Researcher: The target is a reverse transcriptase RNase H-like domain-containing protein, or perhaps one domain of it, from the Closterium peracerosum-strigosum-littorale complex. The site lies mostly on its strands.

Target: MSPPVLRISDPNRPYEFVTDVSDIAIGAVLLKDFGDGLQPVAYESRKLQGAEKNYAVHDKEMLAIVHAFKTWRCCLTGADVTVRTDHKSLQYLRAQPNLNPRQIRWLDFLESNFHYTITYKRGANNIADALTRPTVHTAAILIAQSNPLLT

Starting 75-residue minibinder: RRRRRLSDEDKFRIGMLIRIAREYGLPYSSVNRLLRSMGSATVPILDTDDPNVPRVTYDGVVYYYDLDTEEFYEA

Here is the predicted structure of the unmutated complex.
């Protein structure tokens, strides 16, 4: 019998986390859907240390992803994980031909241990939304969606 | 006066939680539970009259967070 698909990629155990970086720190928020939509269940942050302060922005973003997987390894191993990032090129990390040795080690760690997808997170003025240019109707929908946040 | 101020690391952490709650359309109560682990000083994120400027209180000091600038302001 081949390995059970549910143990390697368990669609009933979805997790999502969102990473964030600044000049001083990296962080992530872990979310889980208990049936009523995604809810935050944990967070992690730490200061950038030593040479990390001087990493290029995409390396800081990748560091935040690696750190989140290490922090939550016990619950993310065997789960189906979605990673949301502000750095668009991280979606295509496996296809990049010019990875440095640090990035190669990080990618090997992630690919060897987890089932995950990296999805680009966009801010309030998302380019795709800007290209479709919200109509008055679309703007009213966005306003209505923001009202439940105030309850 | 011996009131502590939010550290830059705490500001990063709280700011991140505020932004995630807004991005996912969640009430701040959903992230306030996570902040209770910040030691003896509970830091509840609360709505204000301006939905883009929630407030937090740390060790008796009130801060406002501006979602547009991503900066804290002490009251």
């Amino acid at each position: 019998m081949s390995p059970p698909v549910l143990r390697i990629s368990d669609p009933n155990r979805p997790y999502e986390f969102v990473t964030d970086v600044s000049d001083i720190a990296i962080g992530a928020v872990l979310l889980k859907d208990f049936g009523d939509g995604l809810q935050p269940v944990a967070y992690e942050s730490r200061k950038l240390q030593g040479a990390e302060k001087n990493y290029a922005v995409h390396d800081k973003e990748m560091l935040a992803i690696v750190h989140a997987f290490k922090t939550w390894r016990c619950c993310l191993t065997g789960a189906d994980v979605t990673v949301r990032t502000d750095h668009k090129s991280l979606q295509y990390l496996r296809a990049q031909p010019n990875l440095n040795p640090r990035q190669i080690r990080w990618l090997d760690f992630l690919e060897s241990n987890f089932h995950y997808t990296i999805t680009y997170k966009r801010g309030a003025n998302n380019i795709a939304d800007a290209l479709t240019r919200p109509t008055v109707h679309t703007a009213a929908i966005l306003i209505a969606q923001s009202n439940p946040l105030l309850t | 006066r011996r009131r502590r101020r939010l550290s830059d690391e705490d500001k990063f952490r709280i700011g991140m939680l505020i932004r995630i709650a807004r991005e996912y359309g969640l009430p701040y109560s959903s992230v306030n539970r996570l902040l209770r682990s910040m030691g003896s000083a509970t830091v509840p994120i609360l709505d204000t009259d301006d939905p883009n400027v929630p407030r937090v209180t740390y060790d008796g000091v009130v801060y406002y967070y501006d979602l547009d600038t991503e900066e804290f302001y002490e009251a």

Modeller: The binder meets that site with two helices and their connecting loop. All structures and binding outcomes here are predictions, untested by experiment.

Researcher: Met16, in the binder's first helix, rests on target Asp20, Gly27, Ala28 and Val29. What does M16K do?

Modeller: The variant is a far poorer predicted binder, with no reliable placement on the target. Lysine probably buries a charge on a largely nonpolar patch.

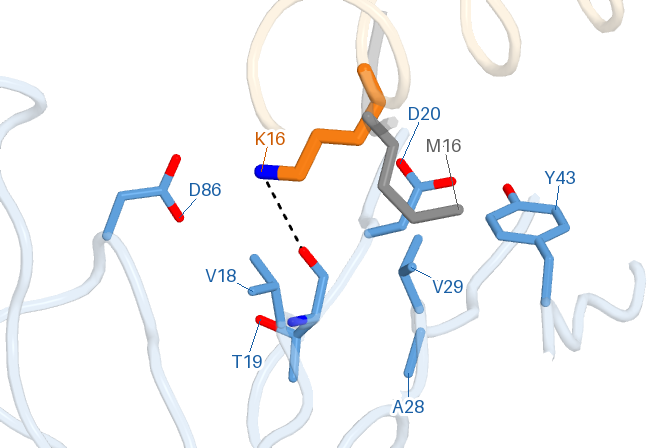
M16K near target Asp20, Ala28 and Val29, with the old side chain gray, the new one orange and the target blue. Only one of the repeated predictions is pictured each time, with dashes for its possible hydrogen bonds; some don't hold up in repeat predictions, and the text doesn't count them.

Researcher: Binder Glu9 lies against target Lys47, and Arg19 forms a salt bridge with target Asp20. What about E9A with R19K?

Modeller: That scores far below the baseline. Lys19 keeps the bridge, but Ala9 only grazes the target, and the binder shifts, losing contacts with target Ser45 and Tyr43. Alanine may be too short, though either mutation could be responsible.

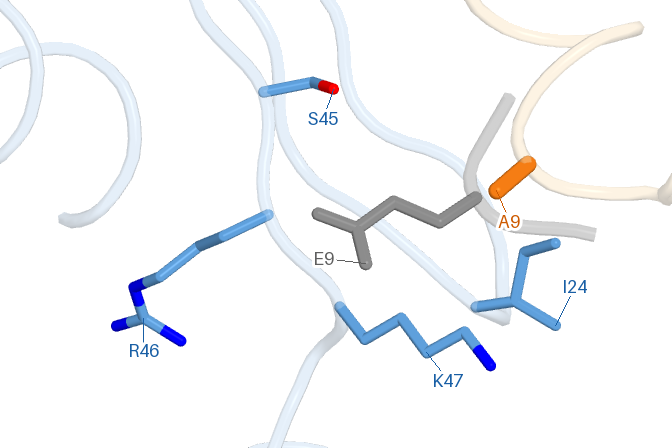
E9A beside target Arg46 and Lys47.

Researcher: Take L17Y, Y24F, L26N and D47L. Binder Leu17 touches target Val29 and Tyr43, Tyr24 hydrogen-bonds to target Glu16 and Arg84, Leu26 meets target Pro40, and Asp47 has no steady partner.

Modeller: Predicted binding is far poorer, and no dependable pose emerges. Losing the tyrosine hydroxyl or disturbing the leucines' packing could each contribute.

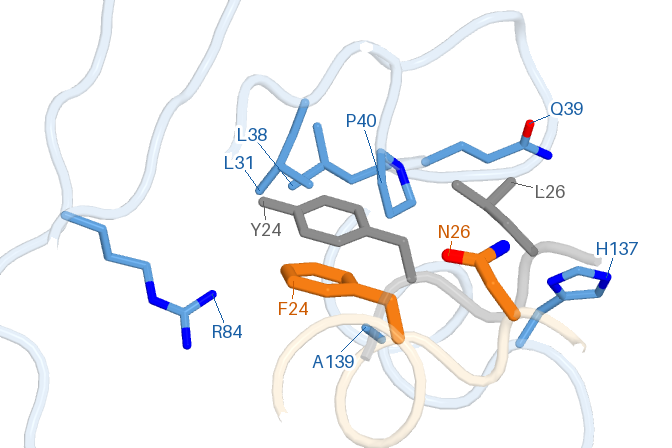
Y24F and L26N near target Leu31, Leu38, Pro40 and Arg84.

Researcher: And E9L with E23A? Binder Glu9 contacts target Lys47, while Glu23 has a salt bridge to target Arg84.

Modeller: This is a better predicted binder and becomes the baseline. In a shifted pose, Leu9 lies along target Arg46 and Lys47, plausibly using their nonpolar stems. Ala23 hardly touches the target, so that bridge seems dispensable, but the credit belongs to the pair.

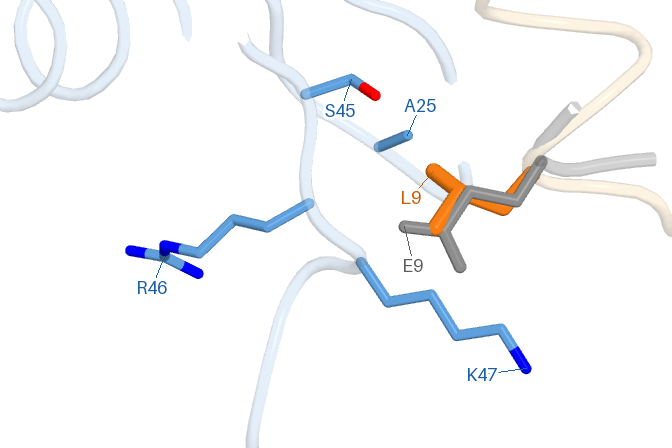
E9L beside target Arg46 and Lys47.

Researcher: Next are I20D and P27R. Binder Ile20 sits on target Val18 and Val29, and loop residue Pro27 makes no lasting contact.

Modeller: The variant scores below the baseline. The new aspartate still meets both valines but brings a like charge close to target Asp20, which probably hurts. Arg27 just brushes target Asp129, and binder Tyr24 loses its hydrogen bond to target Glu16.

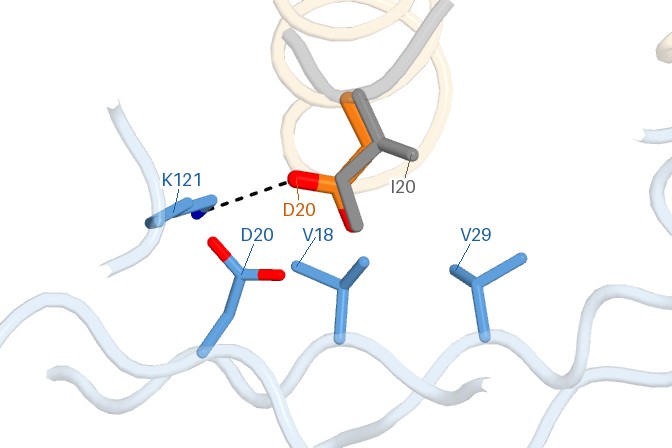
I20D near target Val18, Asp20 and Val29, with the old binder laid onto the new pose.

Researcher: What about M16H, replacing the methionine over target Gly27, Ala28 and Val29?

Modeller: It is a far poorer predicted binder, without a trustworthy pose. A rigid, polar ring may fit this patch less readily than flexible methionine.

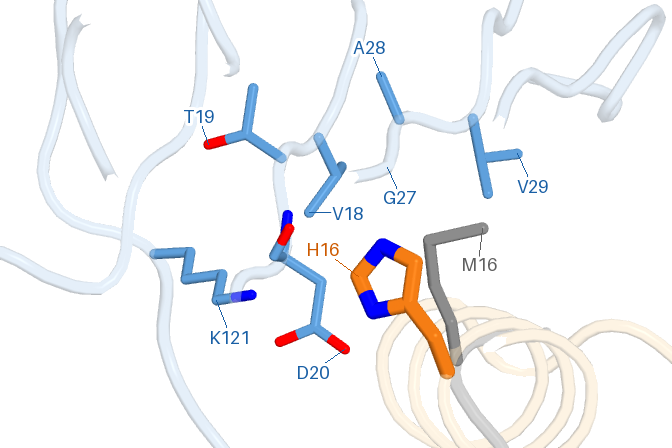
M16H near target Gly27, Ala28 and Val29, with the variant laid onto the earlier pose.

Researcher: Now F12L, L26I, L34Y and L35E. Binder Phe12 covers target Asp20 to Ser22, Ala25 to Gly27, and Ser45. Leu26 touches target Pro40, Leu34 spans target Pro40 to Tyr43, and Leu35 grazes that tyrosine.

Modeller: Together they score far below the baseline. Ile26 and Tyr34 keep their predecessors' partners and Glu35 has no steady one, while Leu12 retains only target Ala25. Losing the ring's broad coverage is a likely cause, though it isn't isolated.

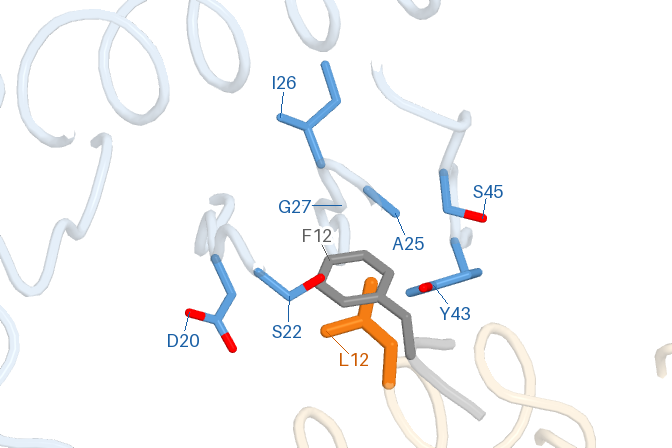
F12L near target Ser22, Ala25, Gly27 and Ser45.

Researcher: Consider D8K, L9F, R13N and M16E. Binder Asp8 skims target Ile24, Leu9 meets target Arg46 and Lys47, Arg13 touches target Tyr43 and hydrogen-bonds to Ser45, and Met16 covers target Asp20 and Gly27 to Val29.

Modeller: The result is a far poorer predicted binder that finds no convincing position. A glutamate beside target Asp20 is one suspect among the four mutations.

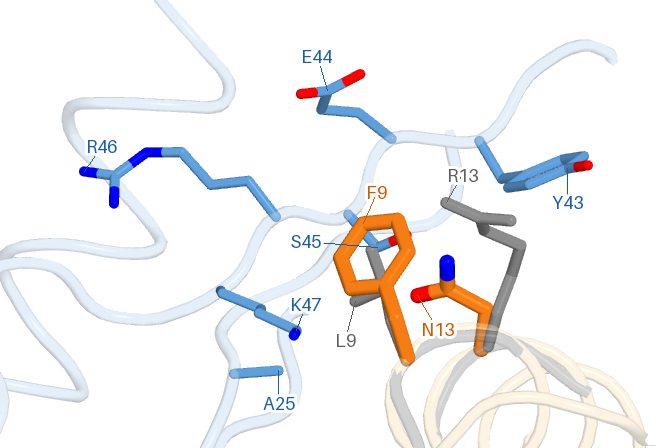
L9F and R13N near target Tyr43, Ser45 and Lys47, with the variant laid onto the earlier pose.

Researcher: Ser30, in the binder's second helix, touches target Pro40. How does S30A fare?

Modeller: It scores about level, so the baseline stays. Alanine keeps the contact, suggesting the hydroxyl adds little.

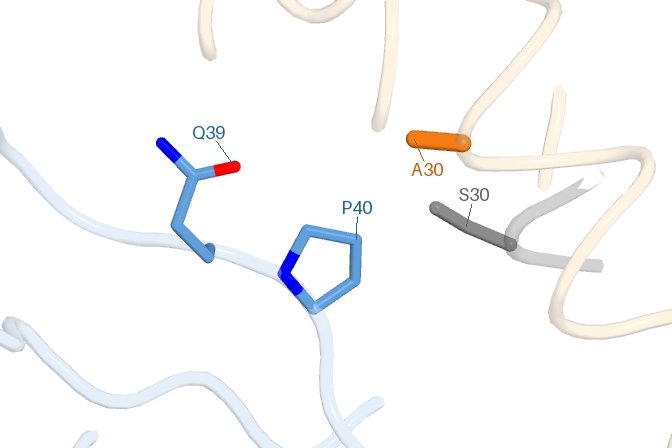
S30A beside target Gln39 and Pro40.

Researcher: And I20W with Y24F? Binder Ile20 contacts the target's two valines, while Tyr24 hydrogen-bonds to target Glu16 and rests on Val18, Leu31 and Leu38.

Modeller: This falls far below the baseline, with no credible pose. Tryptophan may crowd the valines, and phenylalanine cannot make the hydrogen bond. Their effects can't be separated.

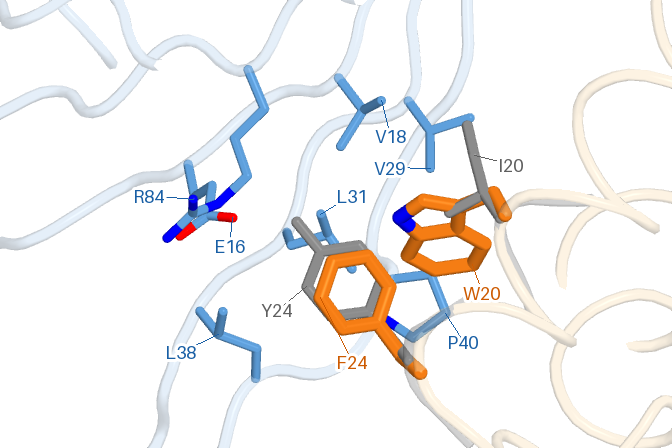
Y24F and I20W near target Glu16, Val18 and Val29, with the variant laid onto the earlier pose.

Researcher: What of L9M and F12Y, where leucine meets target Arg46 and Lys47 and phenylalanine covers the patch around target Ala25?

Modeller: Predicted binding is essentially unchanged, and neither is kept. Met9 also reaches target Ala25 and Ser45. Tyr12 preserves most of the ring's contacts and hydrogen-bonds to target Asp20 and the Gly27 backbone. Those gains may be offset by the cost of burying a hydroxyl, or by binder Met16 leaving target Val29.

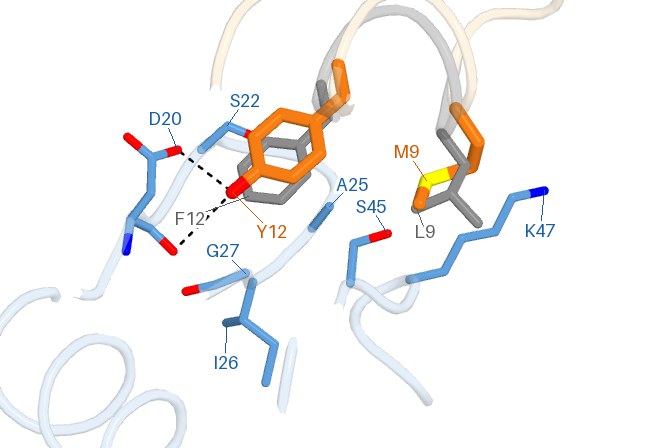
F12Y and L9M near target Asp20, Gly27, Ser45 and Lys47.

Researcher: Then F12I and L26F, changing the ring over target Ala25 and the leucine on target Pro40?

Modeller: That makes a far poorer predicted binder. Phe26 adds contacts with target Leu31, Leu38 and Gln39, but Ile12 touches only target Ile24 and Ala25. As with leucine, this suggests position 12 needs an aromatic ring.

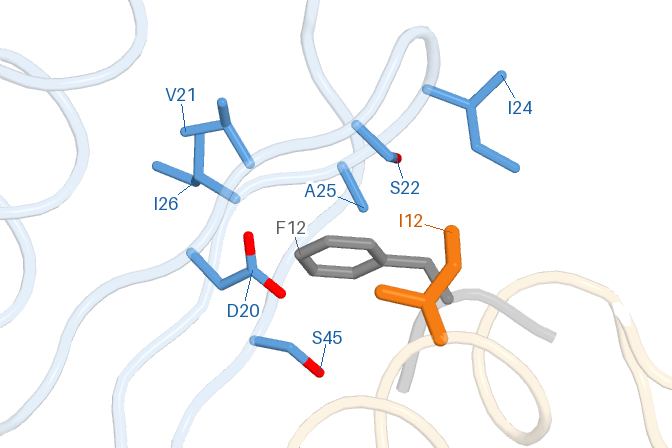
F12I near target Ile24, Ala25 and Ser45.

Researcher: Binder Arg13 leans on target Tyr43 and hydrogen-bonds to target Ser45. What happens with R13A?

Modeller: It scores above the baseline and is carried forward. The hydrogen bond goes, but Ala13 still touches target Tyr43, and a shift brings binder Met16 onto that ring too. The smaller side chain probably lets the helix settle more snugly.

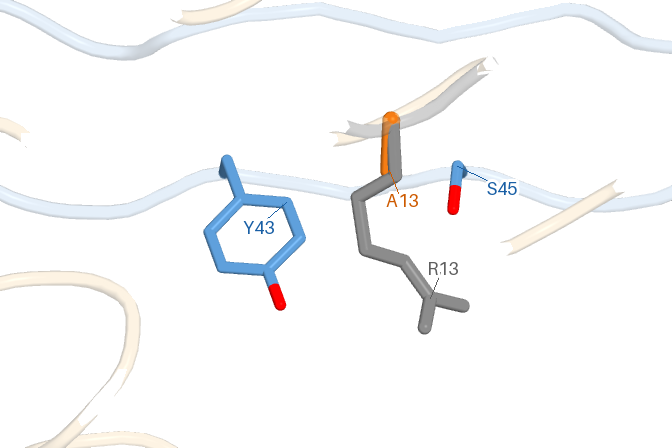
R13A beside target Tyr43 and Ser45, with the old binder laid onto the new pose.

Researcher: With Met16 now also touching target Tyr43, what does M16H do?

Modeller: It is a poorer predicted binder than the new baseline. This time histidine finds a pose and hydrogen-bonds to target Tyr43, but it loses target Gly27, and binder Leu34 leaves the tyrosine. The polar contact apparently doesn't make up for methionine's fit.

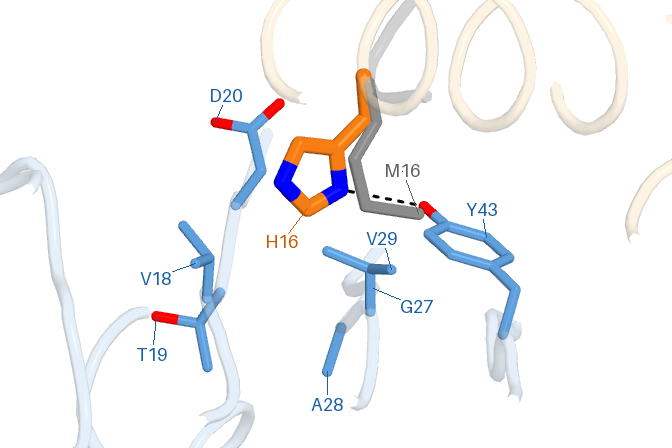
M16H near target Gly27, Val29 and Tyr43, with the old binder laid onto the new pose.

Researcher: How about L9F, M16I, S30Q and R33F? Binder Leu9 spans target Ser45 to Lys47, and Met16 reaches from target Asp20 to Tyr43. Ser30 touches target Pro40, and Arg33 hydrogen-bonds to that proline's backbone.

Modeller: The combination scores far below the baseline. Phe9 keeps leucine's partners, but Ile16 holds only target Asp20 and Gly27, and Gln30 and Phe33 scarcely make contact. Binder Leu17 also loses target Val29 and Tyr43. Short, branched isoleucine may unseat the helix, although the other mutations could share the blame.

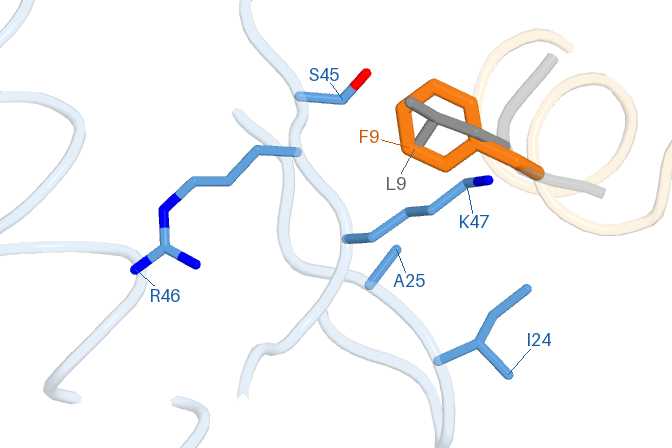
L9F beside target Ser45, Arg46 and Lys47.

Researcher: And I20V, L26I, S30A and M38R? Binder Ile20 rests on target Val18 and Val29, Leu26 and Ser30 on target Pro40, and Met38 on target Tyr43.

Modeller: This variant is a better predicted binder and replaces the baseline. Val20, Ile26 and Ala30 keep the same partners, while Arg38 lies on target Tyr43 and hydrogen-bonds to its backbone. That bond may help, though binder Arg33 loses its own, and no single mutation can take the credit.

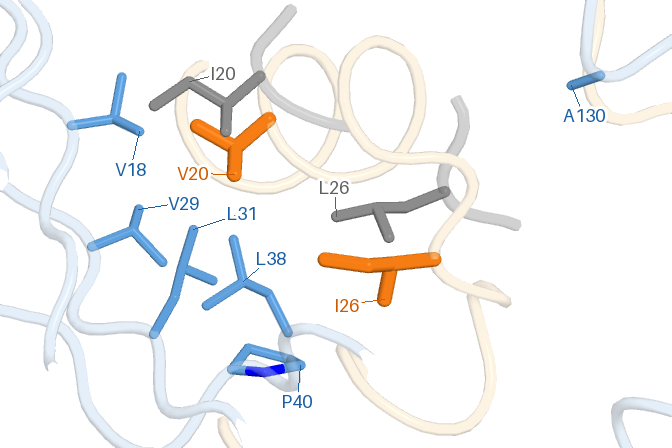
L26I and I20V near target Val18, Val29 and Pro40.

Researcher: Which design comes out best overall?

Modeller: That last one, carrying E9L, R13A, I20V, E23A, L26I, S30A and M38R. It is a far better predicted binder than the start, with a confidently modelled interface.

Final design: RRRRRLSDLDKFAIGMLIRVARAYGIPYSAVNRLLRSRGSATVPILDTDDPNVPRVTYDGVVYYYDLDTEEFYEA

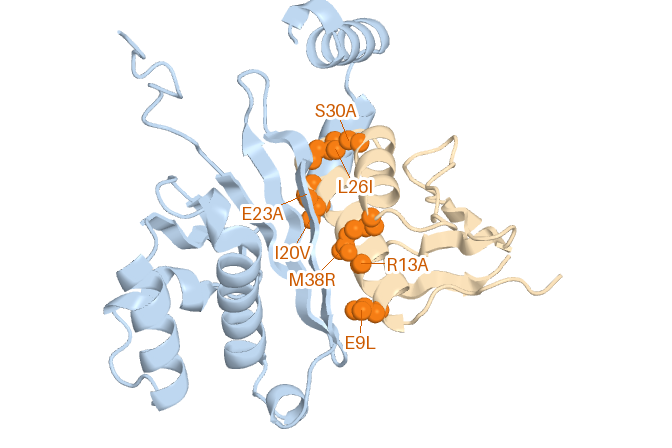
The final complex, with the target pale blue, the binder pale orange and side chains that differ from the start as orange spheres.

Researcher: So what does this target want from a binder?

Modeller: The predictions favor a mostly nonpolar first helix laid across the strands. That means leucine or methionine at binder position 9, an aromatic ring at 12, small alanine at 13, methionine at 16, leucine at 17, and valine or isoleucine at 20. Binder Arg19 and Tyr24 supply polar links to target Asp20 and Glu16. Further along, Ile26, Ala30 and Leu34 cover target Pro40, while Leu34, Leu35 and Arg38 meet target Tyr43.

The predictions argue against charge or histidine at binder position 16. With less certainty, since these came in combinations, they also disfavor an aliphatic residue at 12, isoleucine at 16, aspartate or tryptophan at 20, and removing the hydroxyl at 24.